# Antibody Fv mutations against a bacterial putative Fis-like DNA-binding protein

The target was a putative Fis-like DNA-binding protein from bacteria.

Target sequence: MTQNNLDSLNETKISLRENVAEVMRHYFASLKGEEPCNVYDFFLDEIEEPLLTVVMKYTRNNQSEAARILGVSRGTLRTMLKKFDML

Starting Fv, numbered sequentially along each chain: VH: QVQLVQSGAEVKKPGASVKVSCKASGYSLTQRSMHWVRQAPGQGLEWMGTISGHRGRINYAQKFQGRVSMTRDTSTSTVYMELSSLRYEDTAVYYCARITKMFGKDDDDDDDDPEHYWGQGTLVTVSS VL: QSVLTQPASVSGSPGQSITISCTGTSSDIGDDDPISWYQQHPGKAPKLMIYEVSYRASGVSSRFSGSKSGNTASLTISGLQAEDEADYYCFSFGFFNTVVFGGGTKLTVL

Predicted structure:
Amino acid sequence: MTQNNLDSLNETKISLRENVAEVMRHYFASLKGEEPCNVYDFFLDEIEEPLLTVVMKYTRNNQSEAARILGVSRGTLRTMLKKFDML
Amino acid sequence: QVQLVQSGAEVKKPGASVKVSCKASGYSLTQRSMHWVRQAPGQGLEWMGTISGHRGRINYAQKFQGRVSMTRDTSTSTVYMELSSLRYEDTAVYYCARITKMFGKDDDDDDDDPEHYWGQGTLVTVSS
Amino acid sequence: QSVLTQPASVSGSPGQSITISCTGTSSDIGDDDPISWYQQHPGKAPKLMIYEVSYRASGVSSRFSGSKSGNTASLTISGLQAEDEADYYCFSFGFFNTVVFGGGTKLTVL
């Protein structure tokens, strides 16, 4: 996947990168004195789950093909699937 | 052993709300999603919604959006389903269920077979 | 929005083989989820019989088998027995832990 592919598929006129920054700015502004924690893992989960969902459907649940498309080992893919109750 | 134990039967009037509990034992609620499924007398299974294991994210079936609330308390290992603005057609047995996905399993994997667990069911009767 | 269509009822005699169909709709990317099967006797919770099209759940008799051709999944019960009389539901998973059930098929053993 290239940046041009990603930008061309975004119909909101805001890049994925800009959407992420905007969401995170809103999150930090909404804390009202609460201490932020686990932001990296929380955010990563928000991206990983829909990505896995779409890639698994695209490959008709072929784990080896999904791993190849994602650029990870099949073992890594299976660990991610188990985290999201997909395996 | 995994066990799902639900609260007892309830009788409610139209317009009221009901909250059904489901206590899970033998695993942590953060490991697997919990589903709510109902079955009206003589009818089929109807999926109401899911609360995910990892982050507790919720998806409601469109039919129940706006009337259903699903919550969990991981410290007591209990999941709740609340249905408001009850109607006569909401008379049903309500189940909590752990329904496991096994996307892309093949013959040479060493994963365990999926284990599905269902609560005993909670009859909710809506009558005047 | 997935819909799983099953016949309302099927019947068979002891010793026969019967097949229950489950037909899904075809759509663009993301609609080709594998079908699984529950058996439900009256007053009981459903029991998983077949998952991921054709894998038999633990403790399920080899008389039960699953298959798929195109958008139609099939549950086949060979050597039909009286205790097989039950309701049978196909189901699949949608996006983000959603579940779609078929309407159910009542199997009568005559």

All structures and effects on binding described here were computed, and none was tested experimentally.

## Trial 1: VH R55G + VH K101R

VH Arg55, in CDR-H2, formed a salt bridge with target Asp45, hydrogen-bonded to the Asp41 backbone and rested on Phe42. VH Lys101, in CDR-H3, lay against target Asp85 and Met86. Predicted affinity stayed about level, and the starting design remained the running best.

Gly55 made no lasting contact, while Arg101 kept the lysine's packing and added hydrogen bonds to the target backbone at Phe84 and Asp85. Gain and loss may have cancelled.

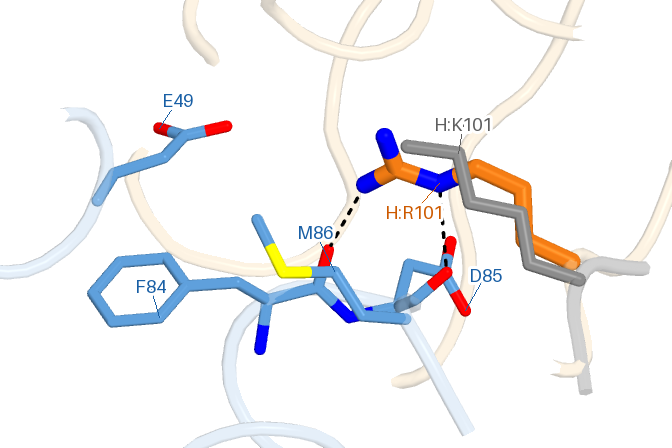
VH K101R near target Glu49, Phe84, Asp85 and Met86, with the old side chain in gray, the new one in orange and target residues in blue. Dashes in these pictures mark polar contacts in a single prediction; a bond that most other predictions lack is treated as absent in the text.

## Trial 2: VH F103L + VL D32Y

VH Phe103 packed against target Asn61, and its backbone hydrogen-bonded to Gln63 and the Met86 backbone. VL Asp32, in CDR-L1, was salt-bridged to target Arg60. The pair was predicted to boost binding and became the running best.

Leu103 preserved those interactions and also packed against Met86, whereas Tyr32 gave up the salt bridge and only grazed target Lys57. A branched aliphatic side chain may have fitted beside the methionine better than a flat ring, though neither mutation was tested alone.

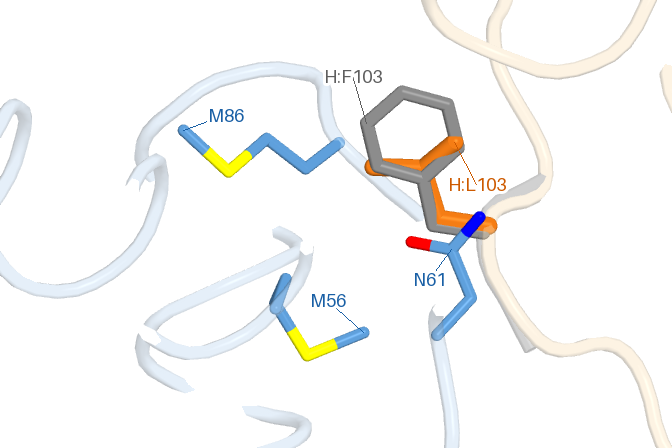
VH F103L with target Met56, Asn61 and Met86.

## Trial 3: VH S52R + VH K101Q

VH Ser52, in CDR-H2, had no steady contact, and VH Lys101 lay against target Asp85 and Met86. The variant was on a par with the running best by the score and was set aside.

Arg52 reached target Glu49 to form a salt bridge and packed on Phe84. Gln101 stayed against Met86 and paired its backbone with that of Asp85. Elsewhere, VH Arg32, VH Arg55 and VL Tyr32 gained contacts with target Lys82, Asp41 and Arg60, respectively. Why these additions brought no benefit was unclear.

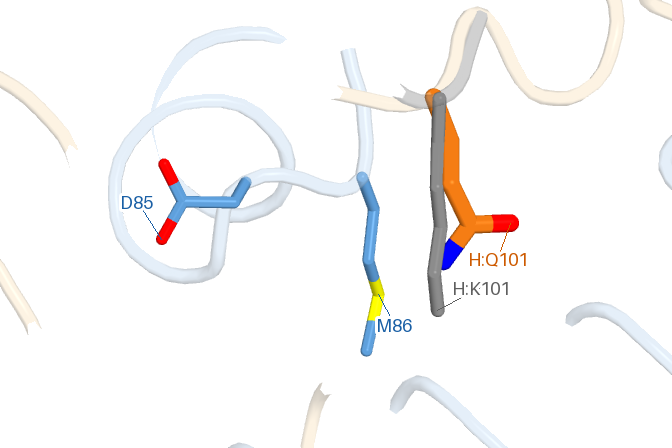
VH K101Q beside target Asp85 and Met86.

## Trial 4: VH R32L + VL F95L

VH Arg32, in CDR-H1, formed a salt bridge with target Asp85 and a hydrogen bond to the Leu87 backbone. VL Phe95, in CDR-L3, covered target Thr53 and Lys57. The variant was expected to be a weaker binder and was dropped.

Leu32 lost hold of the target, Leu95 only brushed the phenylalanine's partners, and VH Ser33 lost its backbone hydrogen bond to Asp85. Loosening two separate patches at once, with a neighbor disturbed as well, probably explained the decline.

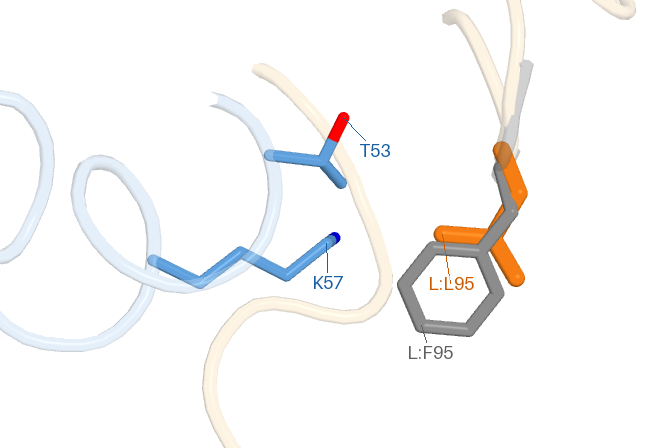
VL F95L with target Thr53 and Lys57.

## Trial 5: VH G53L + VH D106E + VH D109N

VH Gly53 lightly touched target Asp85, and VH Asp106 lightly touched Arg74. VH Asp109, in the acidic stretch of CDR-H3, formed salt bridges with target Arg74 and Arg78. Predicted affinity decreased sharply, and all three mutations were discarded.

Neither Leu53 nor Asn109 held a contact, while Glu106 packed on target Asn62 and hydrogen-bonded to the Gln63 backbone. Removing the negative charge facing the arginines was a likely cause, but a bulky leucine in place of glycine could also have distorted CDR-H2.

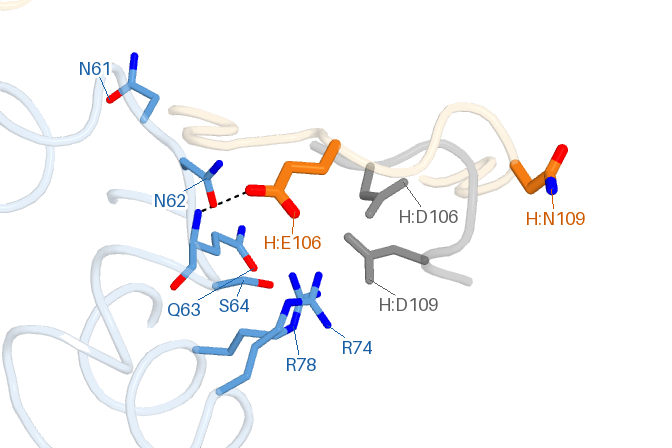
VH D106E + VH D109N near target Asn61, Asn62, Gln63, Ser64, Arg74 and Arg78.

## Trial 6: VH R55N + VH K101Q

VH Arg55 lay along target Asp41 and Asp45, hydrogen-bonding to the backbone of the first and salt-bridging the second. VH Lys101 packed on target Asp85 and Met86. This combination was superior by the score and became the running best.

Asn55 kept a hydrogen bond to Asp45, and Gln101 packed only on Met86, so the contacts did not explain the gain. Compact, neutral amides may have been easier to accommodate than long cations. K101Q had brought no improvement alongside S52R, which hinted at a role for Asn55 without proving it.

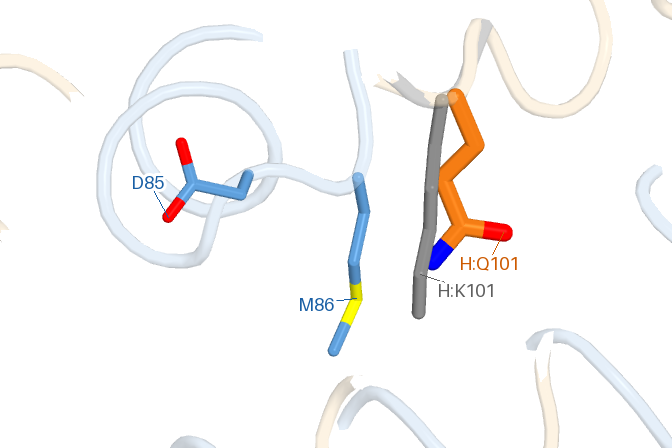
VH K101Q against target Asp85 and Met86.

## Trial 7: VH Q31E + VL D33N

VH Gln31 sat at the fringe of target Asp85, and VL Asp33 formed a salt bridge with target Lys57. Predicted affinity hardly moved, so neither mutation was kept.

Glu31 remained peripheral, and Asn33 hydrogen-bonded to Lys57. VL Asp31 and Tyr32 gained packing on target Arg60 and Lys57, respectively. A neutral acceptor seemed an adequate partner for the lysine.

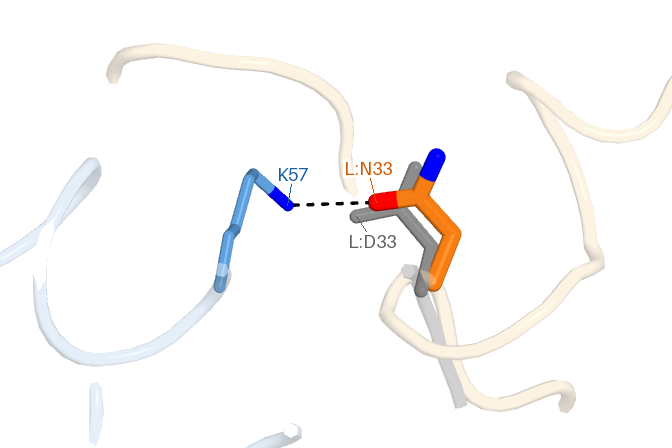
VL D33N facing target Lys57.

## Trial 8: VH R32K + VL Y32L

VH Arg32 bonded to target Asp85 and the Leu87 backbone, while VL Tyr32 rested on target Arg60. The variant was expected to bind about as well as the running best, which stood.

VH Lys32 made only glancing contact with Asp85 and Leu87, and VL Leu32 disengaged. Evidently neither original side chain was indispensable in the model.

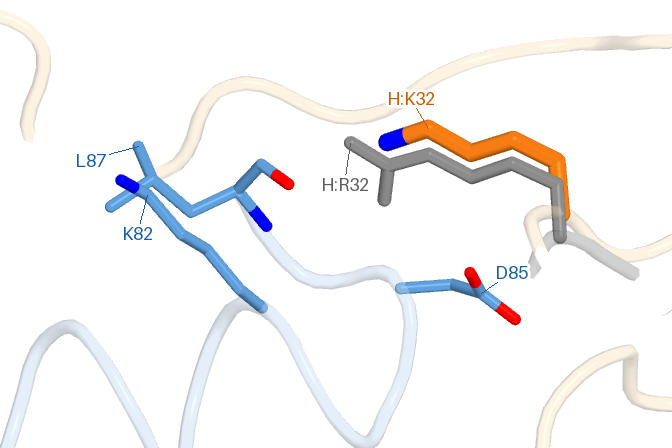
VH R32K near target Lys82, Asp85 and Leu87.

## Trial 9: VH R32Y + VL D31Q

VH Arg32 held the same links to target Asp85 and Leu87, and VL Asp31 had no stable partner. The mutations were predicted to leave binding essentially unchanged and were not retained.

VH Tyr32 merely skimmed Asp85, and VL Gln31 stayed clear of the target. With even the positive charge expendable, the decline in trial 4 probably involved more than the lost salt bridge.

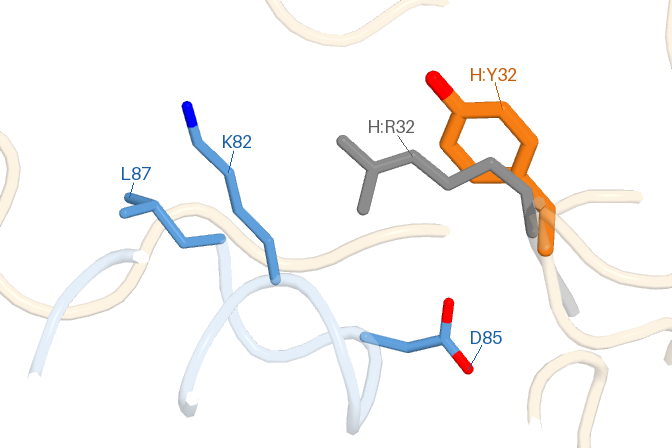
VH R32Y near target Lys82, Asp85 and Leu87.

## Trial 10: VH D106W + VL G30I

VH Asp106 was in marginal contact with target Arg74, as was VL Gly30 with target Lys57. By the score, the variant was neither superior nor inferior, and the running best stayed.

Trp106 spread across target Gln63, Ser64 and Arg74, Ile30 remained marginal, and VL Glu52 gained a hydrogen bond to target Asn61. The indole covered mostly polar surface, which may have offered little hydrophobic reward. This tolerance also pointed toward positions 53 and 109 as the trouble in trial 5.

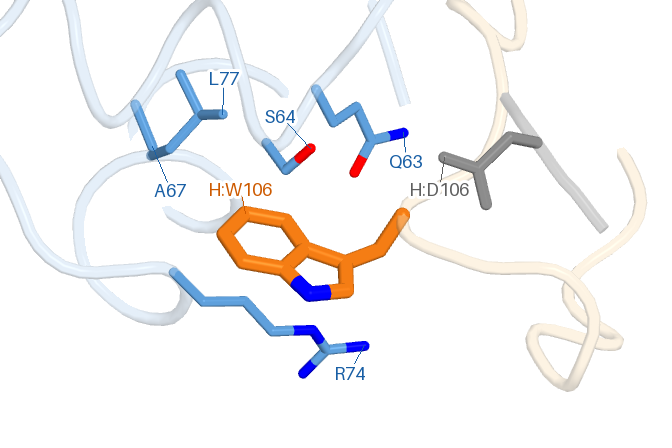
VH D106W, with the old binder laid onto the new pose, near target Gln63, Ser64, Ala67, Arg74 and Leu77.

## Trial 11: VH R57A + VH L103M

VH Arg57 formed a salt bridge with target Glu46. VH Leu103 packed on target Asn61 and Met86, with backbone hydrogen bonds to Gln63 and Met86. Predicted affinity held steady, and the pair was not adopted.

Ala57 lost contact, while Met103 kept the leucine's interactions and reached target Met56. VL Phe95 shifted from target Lys57 toward Pro50 and Val54, and VL Glu52 hydrogen-bonded to Asn61. Extra hydrophobic packing may have offset the missing salt bridge, or that bridge may have mattered little.

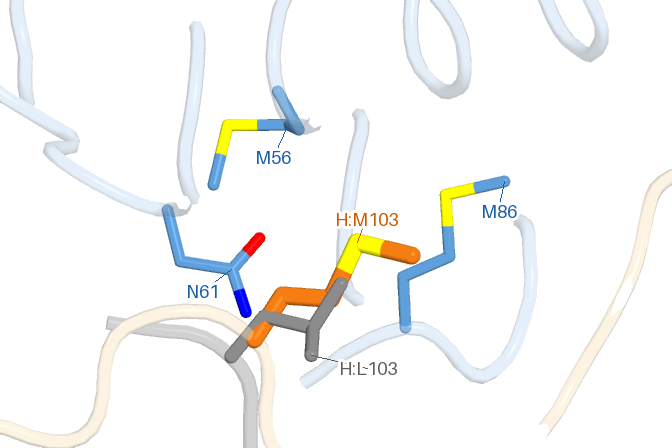
VH L103M among target Met56, Asn61 and Met86.

## Trial 12: VL I29W + VL F95D

VL Ile29 lay against target Lys57 and Tyr58, and VL Phe95 against Thr53 and Lys57. The result was expected to be a comparable binder and did not replace the running best.

Trp29 retained the packing and added a backbone hydrogen bond to target Arg60. Asp95 packed on Thr53 and formed a salt bridge with Lys57, while VL Asp33 lost its own. The lysine had apparently just exchanged partners. Position 95 seemed to accept either a ring or an acid, both of which engaged Lys57 more than leucine had.

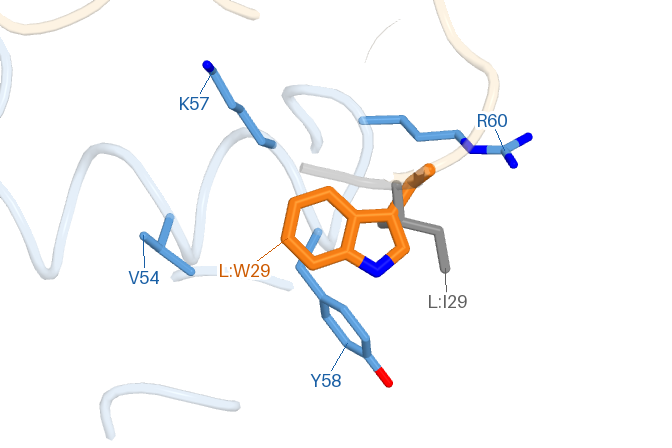
VL I29W with target Val54, Lys57, Tyr58 and Arg60.

## Trial 13: VH G104N + VL N97L

The backbone of VH Gly104 hydrogen-bonded to target Gln63, and VL Asn97 just reached target Asp85. Together the mutations were predicted to diminish binding, and they were rejected.

Asn104 packed on Gln63 without the hydrogen bond, and neighboring VH Leu103 lost its backbone pairing with target Met86. Leu97 only grazed target Phe84 and Asp85. Glycine can adopt backbone angles that other residues disfavor, so replacing it may have pulled CDR-H3 out of register.

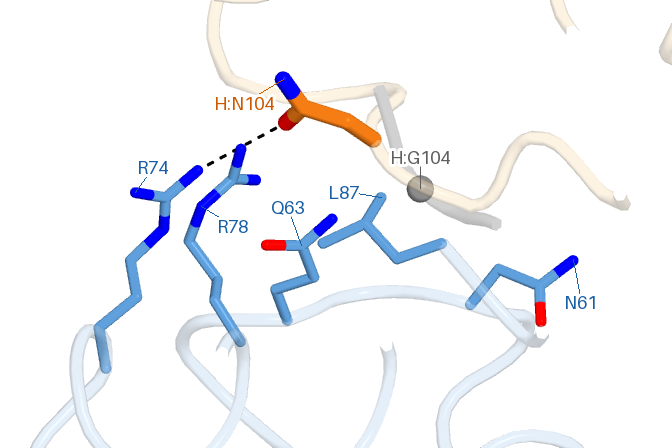
VH G104N near target Asn61, Gln63, Arg74, Arg78 and Leu87.

## Trial 14: VL G30E + VL F96Y

VL Gly30 lay at the edge of target Lys57, and VL Phe96 packed on target Glu49 and Pro50. No appreciable change in affinity was predicted, leaving the running best in place.

Glu30 found no partner, and Tyr96 covered the same residues as phenylalanine. The ring probably supplied the useful contact, with the hydroxyl adding little.

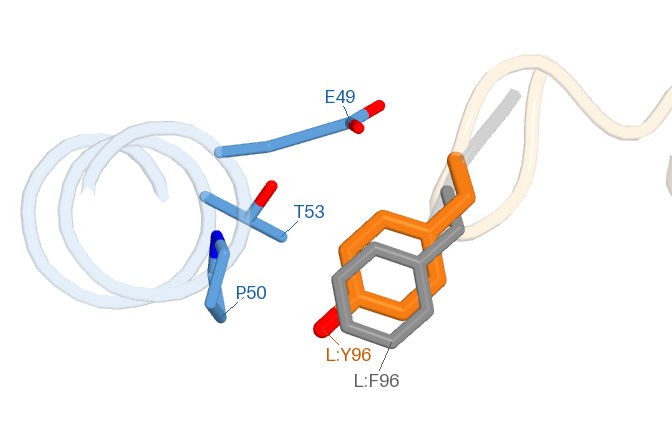
VL F96Y beside target Glu49, Pro50 and Thr53.

## Trial 15: VH G104Y + VL Y32A

VH Gly104 made its backbone hydrogen bond to target Gln63, and VL Tyr32 leaned on target Arg60. The variant proved inferior by the score and was not carried forward.

Tyr104 had no persistent contact, and VH Leu103 again lost its backbone bond to target Met86. VL Ala32 still packed on Arg60, now joined by VL Asp31. The same disruption from two different side chains, with different accompanying mutations, strengthened the inference that position 104 needed glycine.

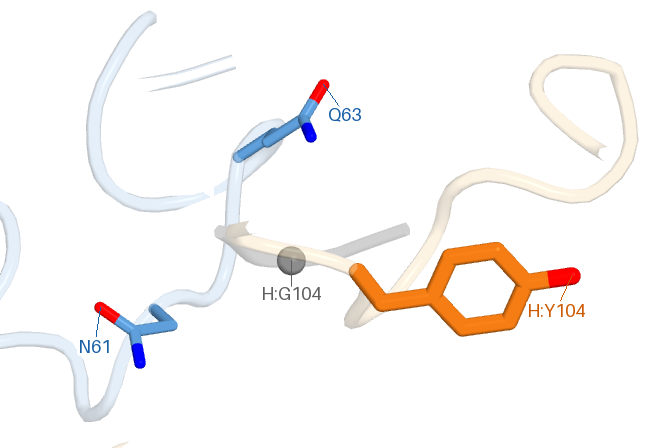
VH G104Y near target Asn61 and Gln63.

## Trial 16: VH S52R + VH P114S + VL Y55N

None of VH Ser52, VH Pro114 in CDR-H3 or VL Tyr55 in CDR-L2 touched the target consistently. Predicted affinity increased, making this the running best.

Arg52 bridged target Glu49 and Asp85, packed on Phe84 and hydrogen-bonded to its backbone. Ser114 brushed target Leu87, and VL Asn55 made no contact. VH Met102 traded packing on Leu87 for a backbone bond with Met86, VH Leu103 reached Met56, and VH Asp112 gained a salt bridge with Arg78. VH Arg32 lost its bridge to Asp85.

An arginine between two carboxylates plausibly helped, but S52R had brought no gain in trial 3, where it did not bridge to Asp85. The changed background, or a CDR-H3 relaxed by losing its proline, may have contributed.

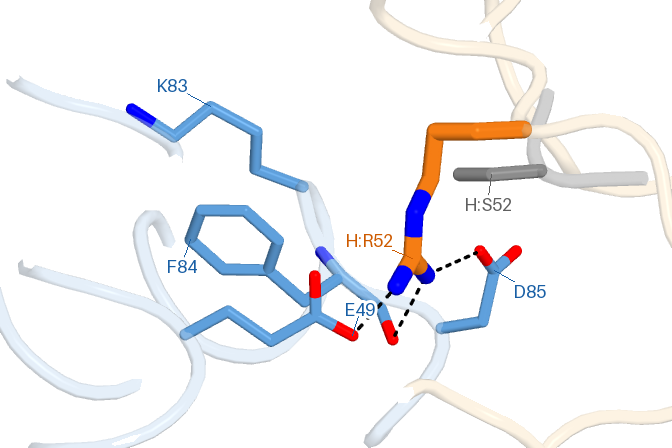
VH S52R among target Glu49, Lys83, Phe84 and Asp85.

## Trial 17: VH I58L + VL D33N

VH Ile58 made no regular contact, and VL Asp33 was salt-bridged to target Lys57. This variant roughly matched the running best by the score and was passed over.

Leu58 stayed off the target, and Asn33 only just touched Lys57. VH Arg32 gained packing on target Lys82, and VH His54 gained contacts with Phe84 and the Lys83 backbone. These may have compensated, although the salt bridge had already looked optional.

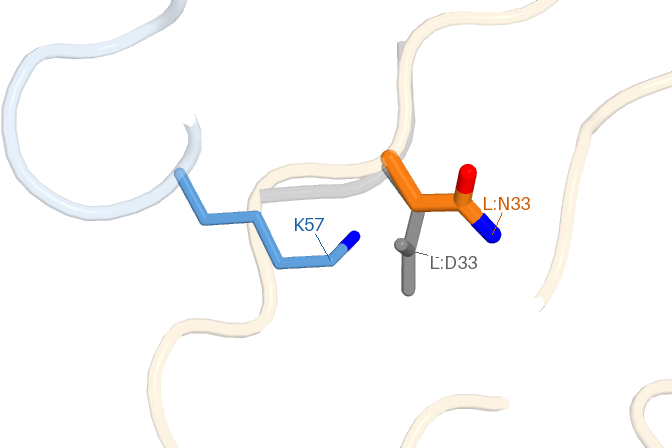
VL D33N near target Lys57.

## Trial 18: VH M34I + VL D31E + VL D33N

VH Met34 and VL Asp31 had no settled target partners, while VL Asp33 paired with target Lys57. Binding was predicted to remain much the same, and the mutations were not kept.

VH Ile34 and VL Glu31 likewise made no contact, and Asn33 hydrogen-bonded to Lys57. Conservative changes away from the contact surface presumably had little to alter.

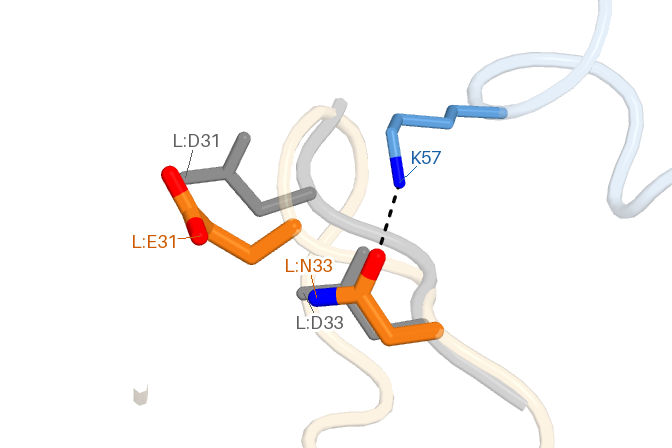
VL D33N + VL D31E with target Lys57.

## The final design and what the target favored

The overall best came from trial 16 and carried VH S52R + R55N + K101Q + F103L + P114S with VL D32Y + Y55N. It was expected to be a much stronger binder than the starting design, and its interface was modeled with confidence.

Final sequence: VH: QVQLVQSGAEVKKPGASVKVSCKASGYSLTQRSMHWVRQAPGQGLEWMGTIRGHNGRINYAQKFQGRVSMTRDTSTSTVYMELSSLRYEDTAVYYCARITQMLGKDDDDDDDDSEHYWGQGTLVTVSS VL: QSVLTQPASVSGSPGQSITISCTGTSSDIGDYDPISWYQQHPGKAPKLMIYEVSNRASGVSSRFSGSKSGNTASLTISGLQAEDEADYYCFSFGFFNTVVFGGGTKLTVL

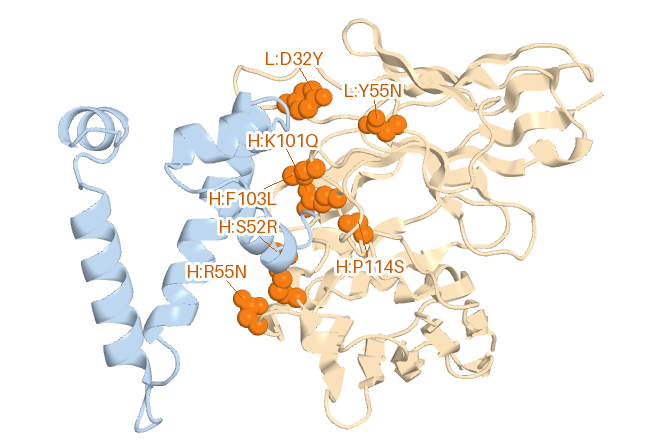
The whole final complex, with the target in pale blue, the binder in pale orange and side chains that differ from the start as orange spheres.

The predictions favored a CDR-H3 whose backbone at VH 101–104 bonded to target Asp85, Met86 and Gln63. That segment worked with glutamine at 101, leucine or methionine at 103 against target Met56 and Met86, and glycine at 104.

They also favored matching the target's charged patches. VH Asp109 and Asp112 met the basic patch of Arg74, Arg78 and Lys82. On the acidic side, VH Arg52 spanned Glu49 and Asp85, VH Ser33 hydrogen-bonded to Asp85, and VH His54 and Asn55 served Asp45 without needing an arginine.

In VL, aromatic rings at 95 and 96 covered the target helix from Glu49 to Lys57, although aspartate at 95 was tolerated alongside Trp29. VL 33 accepted aspartate or asparagine, and VH 32, VH 57 and VL 32 appeared permissive. VL framework Lys68 remained close to target Arg60, a possible repulsion that went unexplored.

The predictions argued most consistently against adding a side chain at VH 104. They also disfavored combining bulk at VH 53 with a neutral VH 109, and placing leucine at both VH 32 and VL 95, though the individual contributions were never separated.